# Designing a minibinder against a hemerythrin-like protein

The site on this hemerythrin-like domain-containing protein, from a Chitinophagaceae bacterium, posed a problem of mixed chemistry. Aromatic and aliphatic side chains lay among charged and polar ones, so a binder had to cover greasy surface without stranding groups that need water or a hydrogen-bonding partner. All structures and outcomes here were computed, not measured.

Target sequence: MVQVDISQLSGECSVWRETLRQHREELTNDETKLREIAGKSLSKEQLQDVEHLHNQFHIQLINIHDLKQAIKVHDRKINFEKVAFNGHANEDSYARHESLHEEYQNMLQTLEDLRSEFKEFIKST

Starting binder, 66 residues: SSSSPDERDEEYAREALEDALEYFLRRGLLTEEKVEELARAAKEQFPGYPLDPLIDEYRRKAEAAA

Computed backbone of the complex, before any changes:
Amino acid sequence: MVQVDISQLSGECSVWRETLRQHREELTNDETKLREIAGKSLSKEQLQDVEHLHNQFHIQLINIHDLKQAIKVHDRKINFEKVAFNGHANEDSYARHESLHEEYQNMLQTLEDLRSEFKEFIKST
Amino acid sequence: SSSSPDERDEEYAREALEDALEYFLRRGLLTEEKVEELARAAKEQFPGYPLDPLIDEYRRKAEAAA
């Protein structure tokens, strides 16, 4: 069985965090656009959509921050373990990496769905 | 969940270093050189965390085992 090198895991963490940073920037820009639209004359249904989207932007910005931090701390731990255990990580750390990968993939899907919802809302206004 | 993010990171750093130190201590492999190696690695990965008290504890244990 081929074991994954810790340098490769650390590289993945860097990519995940950079991708999440880009999504955070996009979501922040979308939040600004939503605020501008909310200042216009909107129907009751449109105001409900604004409230929904605003809440979702807020929630996901927090989730992005938390996931980025979790990946950062994990990356630090596996690099420490590389020194401590002669190039290997603790078994729990390999399992944690897989868990974070799944959380990252789920987060990307959630963010893409939210952005699609926002773009549909913009089109309707 | 009950801890602030900074407190969680600090606890995480201490636990990572302590686990490694205990791994070598339990196996009779903790030398003064190994303690310094682990300490240096931990300070590089967890800069600014209060690890010195833990490191000093294991320096004494390694010296006593020599």

The starting design met the target mainly through its first two helices and the loop after them. Each mutant carried substitutions in the binder and was compared with the incumbent, the best design up to that point.

## 1. Two tyrosines and an alanine

The first mutant combined Tyr23→Trp + Ala41→Ser + Tyr49→Ser. Tyr23 had rested on target Phe85 and Ala41 on target Phe80 and Val83, while Tyr49 grazed target Arg76. Predicted affinity fell. Trp23 and Ser41 kept the same partners, and Ser49 had none. A hydroxyl may have suited the nonpolar patch poorly, but no substitution was tested alone.

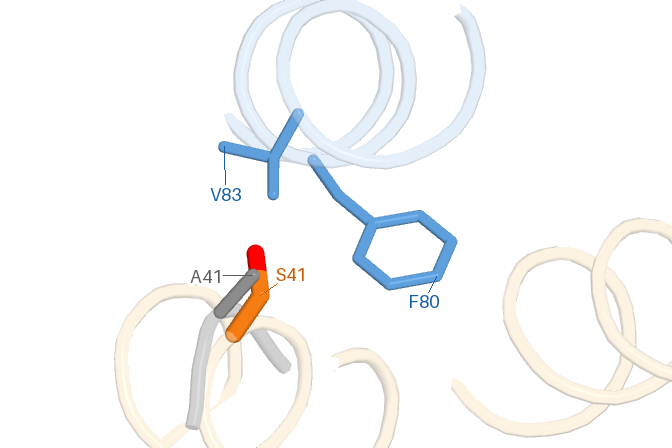
Ala41→Ser beside target Phe80 and Val83; close-ups show old side chains in gray, new ones in orange and target residues in blue. Only one of the repeated predictions is pictured each time, with dashes for its possible hydrogen bonds; a bond that most other predictions lack is treated as absent in the text.

## 2. The loop phenylalanine

Phe46→Asp replaced a ring that lay against target Arg76 and Phe80. This mutant was far less likely to bind, by the model, and could not be placed with confidence. Although aspartate can pair with arginine, that possibility apparently did not make up for losing a broad nonpolar surface.

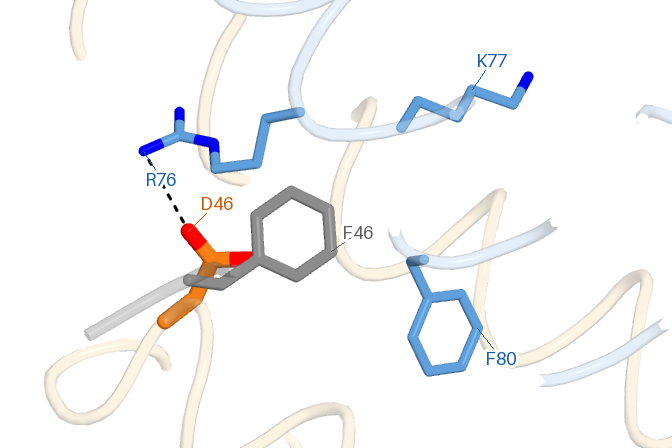
Phe46→Asp with target Arg76, Lys77 and Phe80.

## 3. Positions 9, 41 and 45

Next came Asp9→Phe + Ala41→Glu + Gln45→Tyr. On the target, Asp9 had hydrogen-bonded to Gln69, Ala41 had touched Phe80 and Val83, and Gln45 had lain against Asn79 and Phe80. The mutant ranked lower. Phe9 traded the hydrogen bond for packing against target Gln69, Ala70 and Val73, while Glu41 and Tyr45 kept their neighbors. Placing a carboxylate on a hydrophobic patch was one plausible cost.

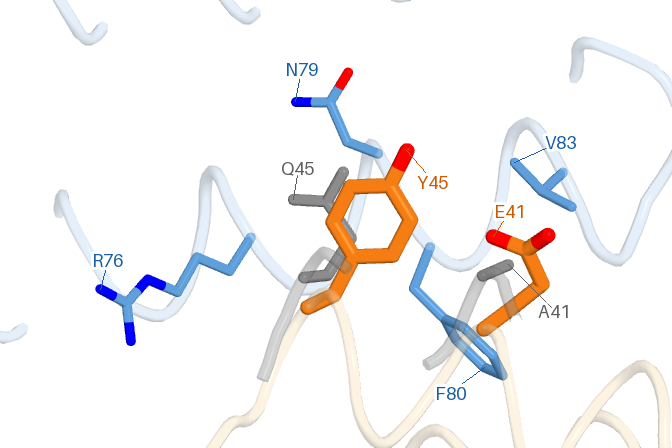
Gln45→Tyr and Ala41→Glu with target Arg76, Asn79, Phe80 and Val83.

## 4. The alanine at position 16

Ala16→Glu altered a helix 1 residue that sat against target Lys77 and Phe80. Predicted affinity dropped sharply, and no reliable binding arrangement emerged. Despite the nearby lysine, the longer, charged side chain probably could not be accommodated where a methyl group had fitted.

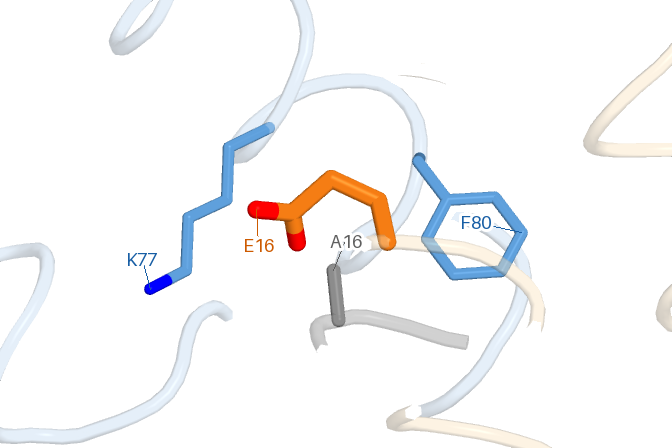
Ala16→Glu with target Lys77 and Phe80.

## 5. Helix 1 and position 37

This mutant carried Ala16→Val + Ala20→Leu + Phe24→Tyr + Glu37→Lys. Both alanines had touched target Phe80, with Ala16 also meeting Lys77; Phe24 and Glu37 only brushed target Ala84 and Val83, respectively. It ranked far lower, with no dependable pose. Enlarging both alanines may have held helix 1 away from the target, though the effects could not be separated.

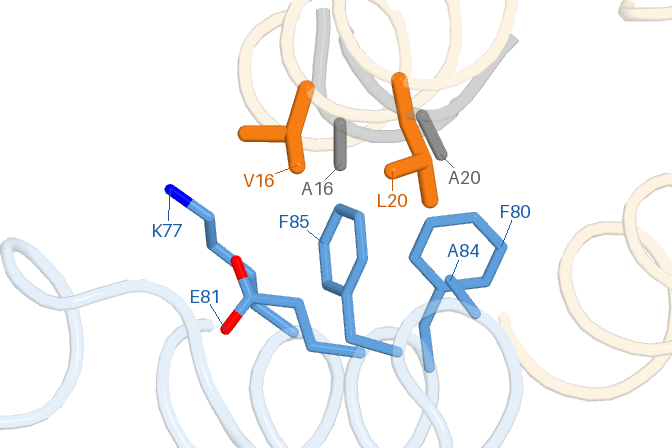
Ala20→Leu and Ala16→Val, overlaid on the incumbent's pose, with target Lys77, Phe80, Glu81, Ala84 and Phe85.

## 6. The ring at position 24

Phe24→Tyr, now alone, added a hydroxyl to the ring that had skimmed target Ala84. Predicted affinity rose, and this mutant became the incumbent. Tyr24 hydrogen-bonded to the backbone of target Ala84, which likely turned a marginal contact into a specific one while preserving the ring. Its companions in mutant 5 had evidently masked that benefit.

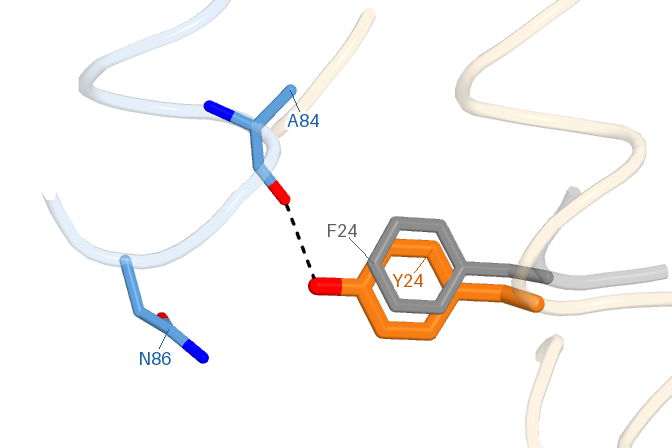
Phe24→Tyr with target Ala84 and Asn86.

## 7. The acid at position 19

Asp19→Glu lengthened a helix 1 residue that had no persistent target contact. The ranking was essentially unchanged, and the incumbent stayed. Glu19 came near target Glu81, a like charge, so the extra reach seemed to offer nothing useful.

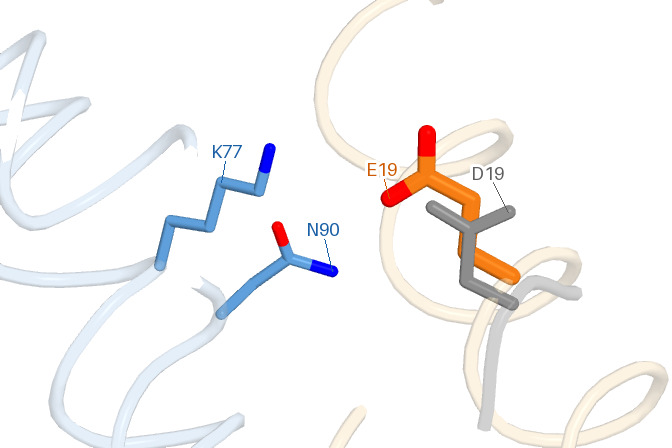
Asp19→Glu with target Lys77 and Asn90.

## 8. Positions 16, 20, 37 and 49

The substitutions were Ala16→Phe + Ala20→Asp + Glu37→Val + Tyr49→Asp. The alanines had flanked target Phe80, while Glu37 and Tyr49 lightly touched target Val83 and Arg76. The model judged binding much less likely and settled on no convincing pose. A bulky ring and a carboxylate in place of closely packed methyl groups were the likeliest causes.

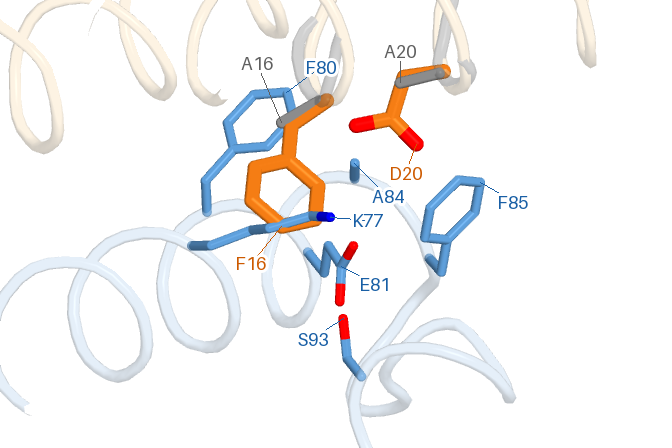
Ala16→Phe and Ala20→Asp, overlaid on the incumbent's pose, with target Lys77, Phe80, Glu81, Ala84, Phe85 and Ser93.

## 9. Three acidic residues

Asp6→Ser + Glu10→Ile + Asp19→Gln neutralized residues in the opening loop and helix 1, none in steady contact with the target. The mutant ranked higher and took over as incumbent.

Gln19 formed a hydrogen bond to target Asn90, while Ser6 and Ile10 stayed clear of the interface. Binder Gln45 also gained target Arg76, and binder Phe46 lost target Phe80. A neutral amide may have suited the neighborhood of target Glu81 better than either acid, but the credit belonged to the set.

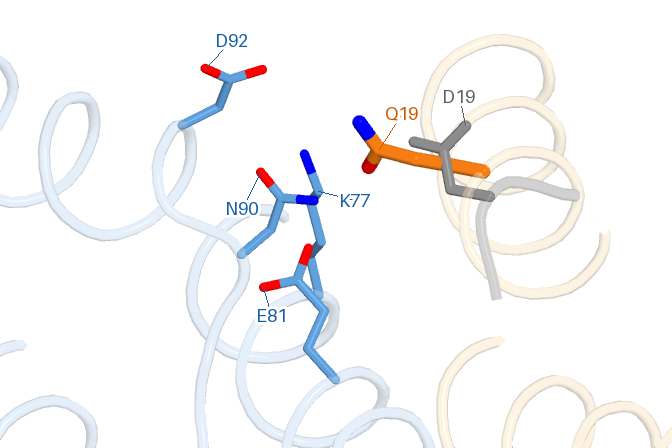
Asp19→Gln with target Lys77, Glu81, Asn90 and Asp92.

## 10. A charge reversal on helix 2

Glu44→Lys reversed a charge that had no regular partner on the target. Predicted affinity held about level, so the substitution was not kept. Lys44 made no lasting contact either, which probably explained the indifference.

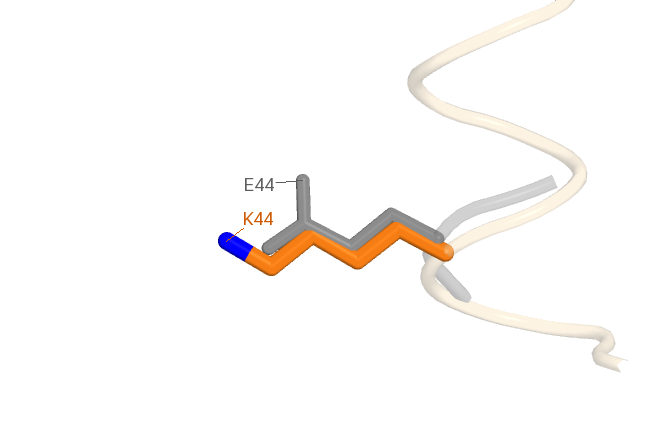
Glu44→Lys, with no target residue near enough to draw.

## 11. Leucines and aromatics

This mutant combined Leu17→Val + Tyr23→Arg + Leu38→Lys + Phe46→Leu. On the target, Leu17 had covered Phe80, Tyr23 Phe85, Leu38 Ala84, and Phe46 Arg76 and Lys77. Its ranking fell steeply, and its position on the target was uncertain. Shrinking some nonpolar side chains and charging others likely eroded the hydrophobic face, and perhaps the binder's own core.

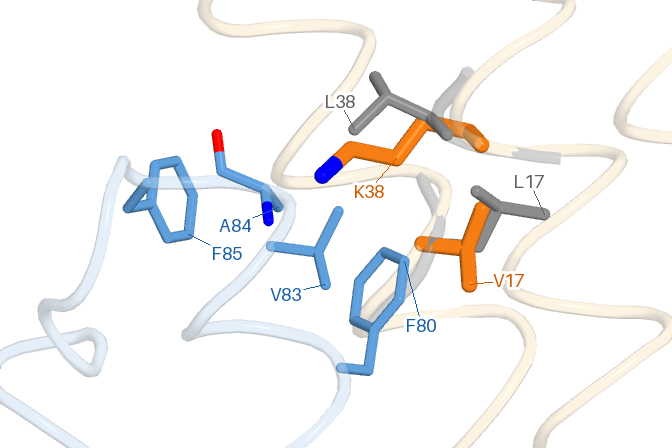
Leu38→Lys and Leu17→Val, overlaid on the incumbent's pose, with target Phe80, Val83, Ala84 and Phe85.

## 12. The alanine at position 42

Ala42→Leu enlarged a helix 2 residue touching target Phe80. The mutant was about as likely to bind as the incumbent, by the model, and did not replace it. Leu42 still met Phe80, suggesting that this position had spare room but little to gain from filling it.

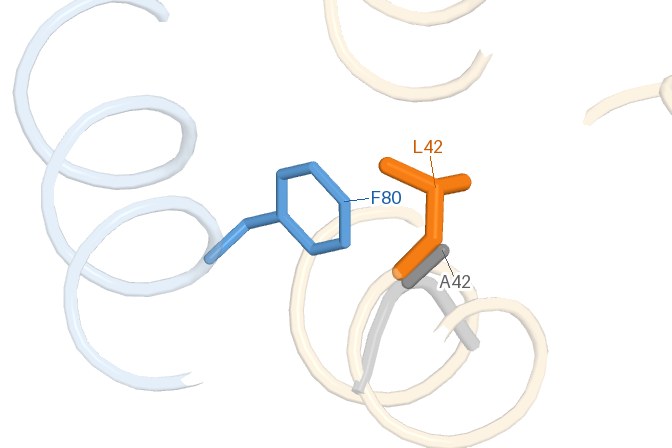
Ala42→Leu with target Phe80.

## 13. Three tyrosines

Asp9→Tyr + Ala41→Tyr + Phe46→Tyr came next. Asp9 had hydrogen-bonded to target Gln69, Ala41 had met target Phe80 and Val83, and Phe46 had leaned on target Arg76 and Lys77. Predicted affinity fell a long way.

Tyr9 touched target Val73, Tyr41 retained the alanine's partners, and Tyr46 stayed on target Arg76 while hydrogen-bonding to the backbone of target Lys77. Binder Gln19 lost its bond to target Asn90. The added bulk may have shifted the binder, but the contacts did not fully explain so large a loss.

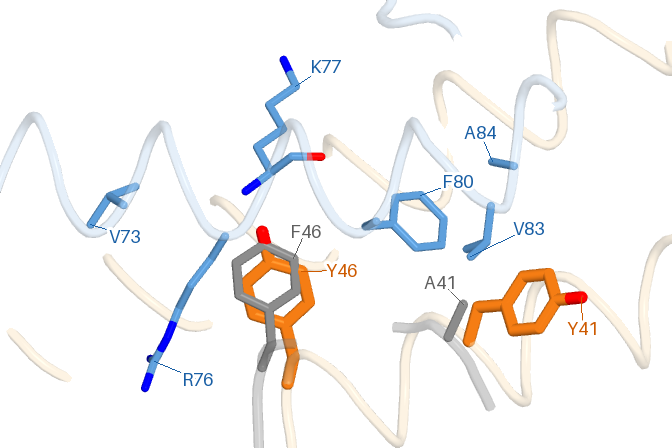
Phe46→Tyr and Ala41→Tyr with target Val73, Arg76, Lys77, Phe80, Val83 and Ala84.

## 14. Helices 1 and 3

The mutant carried Arg8→Lys + Asp9→Tyr + Pro53→Asp + Glu57→Arg. Of the old residues, only Asp9 had engaged the target, through its hydrogen bond to Gln69. Binding became more likely, by the model, and all four substitutions passed into the new incumbent.

Tyr9 lay against target Gln69 and Val73 and hydrogen-bonded to the backbone of target Ala70; the other three stayed off the target. Combining ring packing with a polar anchor plausibly helped. However, Tyr9 had lacked that bond in mutant 13, so its value may have depended on context, and the helix 3 changes could have acted through the fold.

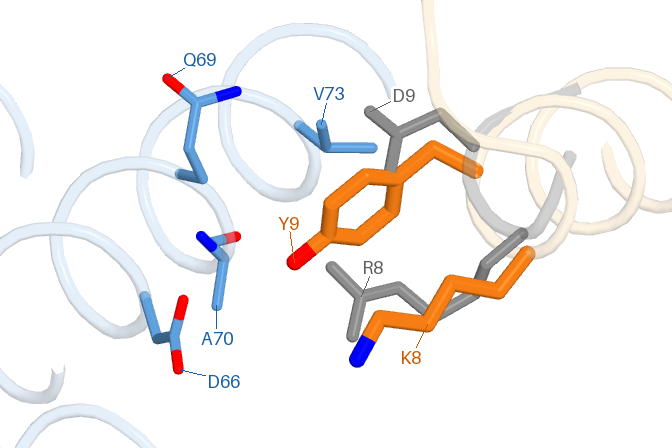
Asp9→Tyr and Arg8→Lys with target Asp66, Gln69, Ala70 and Val73.

## 15. Positions 20, 37, 38 and 49

Here the substitutions were Ala20→Gln + Glu37→Trp + Leu38→Ile + Tyr49→Arg. Ala20 had contacted target Phe80, Leu38 target Ala84, and Glu37 the fringe of target Val83; Tyr49 no longer had a stable partner. The mutant ranked far below the incumbent and yielded no trustworthy complex. Crowding at position 20 was again a suspect, though not an isolated one.

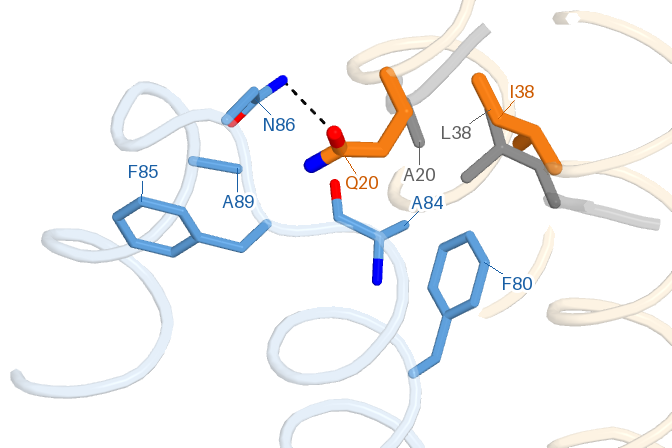
Ala20→Gln and Leu38→Ile with target Phe80, Ala84, Phe85, Asn86 and Ala89.

## 16. The alanine at position 20

Ala20→Arg was the only change, replacing a methyl group that faced target Phe80. Predicted affinity plunged, and the model could not dock the mutant confidently. Leucine, aspartate and glutamine here had also accompanied large losses. Because all four differed in chemistry but exceeded alanine in size, lack of space was the simplest inference.

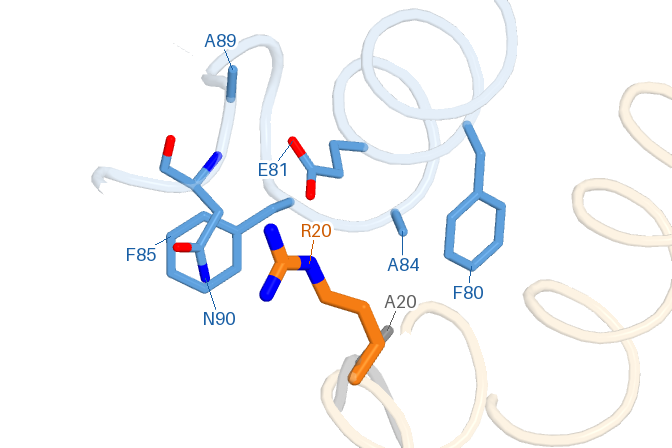
Ala20→Arg with target Phe80, Glu81, Ala84, Phe85, Ala89 and Asn90.

## 17. Along helix 1

Tyr12→Thr + Ala16→Leu + Tyr24→Val changed three contact residues. Tyr12 had covered target Val73 and Lys77, Ala16 had met target Lys77 and Phe80, and Tyr24 had bonded to the backbone of target Ala84. The mutant ranked much lower.

Thr12 and Val24 both lost touch with the target. Leu16 kept the alanine's partners and reached target Glu81, while binder Ala20, Phe46 and Pro47 picked up target Phe85, Phe80 and Arg76, respectively. This rearranged packing apparently could not compensate for the missing tyrosines, and leucine's bulk may have added strain.

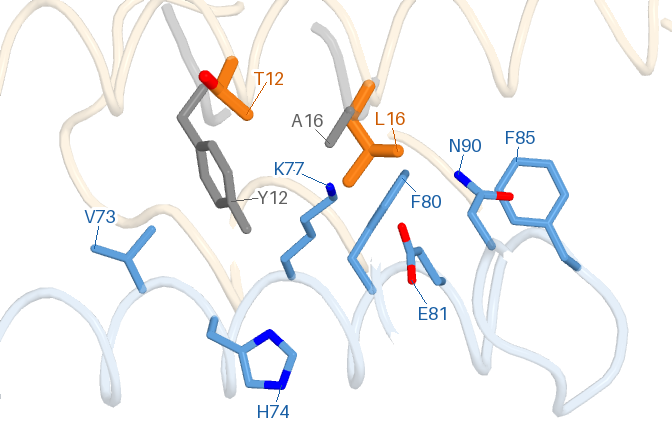
Ala16→Leu and Tyr12→Thr with target Val73, His74, Lys77, Phe80, Glu81, Phe85 and Asn90.

## What the predictions favored

Mutant 14 was the best design overall, ranking far above the start with a confidently predicted interface. It carried Asp6→Ser + Arg8→Lys + Asp9→Tyr + Glu10→Ile + Asp19→Gln + Phe24→Tyr + Pro53→Asp + Glu57→Arg.

Final sequence: SSSSPSEKYIEYAREALEQALEYYLRRGLLTEEKVEELARAAKEQFPGYPLDDLIDRYRRKAEAAA

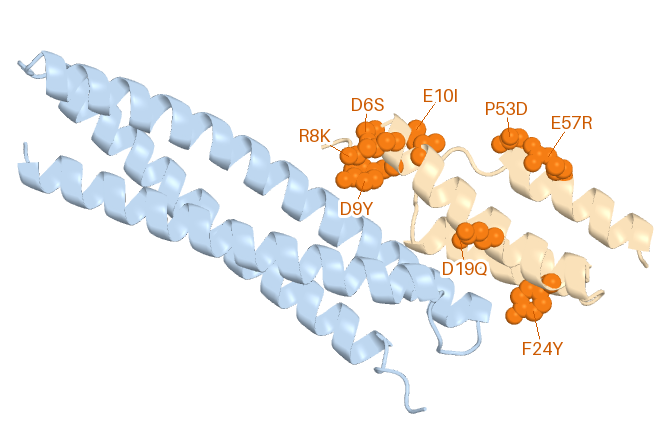
The final complex, with the target in pale blue, the binder in pale orange and side chains that differ from the start as orange spheres.

The modelled interface centered on target Phe80, surrounded by binder Ala16, Leu17, Ala20, Ala41, Ala42 and Gln45. The predictions favored alanine at positions 16 and 20, where every larger residue came with a severe loss, although only Glu16 and Arg20 were tested alone. Ala41 also looked worth keeping, on evidence from combined substitutions only, whereas position 42 tolerated leucine.

Around that center, the favored design used large side chains: Tyr12 on target Val73 and Lys77, Tyr23 on target Phe85, Leu38 on target Ala84, and Phe46 on target Arg76 and Lys77. At the ends of the interface, the predictions favored tyrosines that reached the target backbone, clearly for Tyr24 at Ala84 and more tentatively for Tyr9 at Ala70. Neutral Gln19 was a reasonable choice, though its bond to target Asn90 was not a firm feature of the final model.

The changes to avoid, by these predictions, were enlarging Ala16 or Ala20, stripping away the contacting rings, and putting charges into the closely packed face, even beside an opposite charge on the target.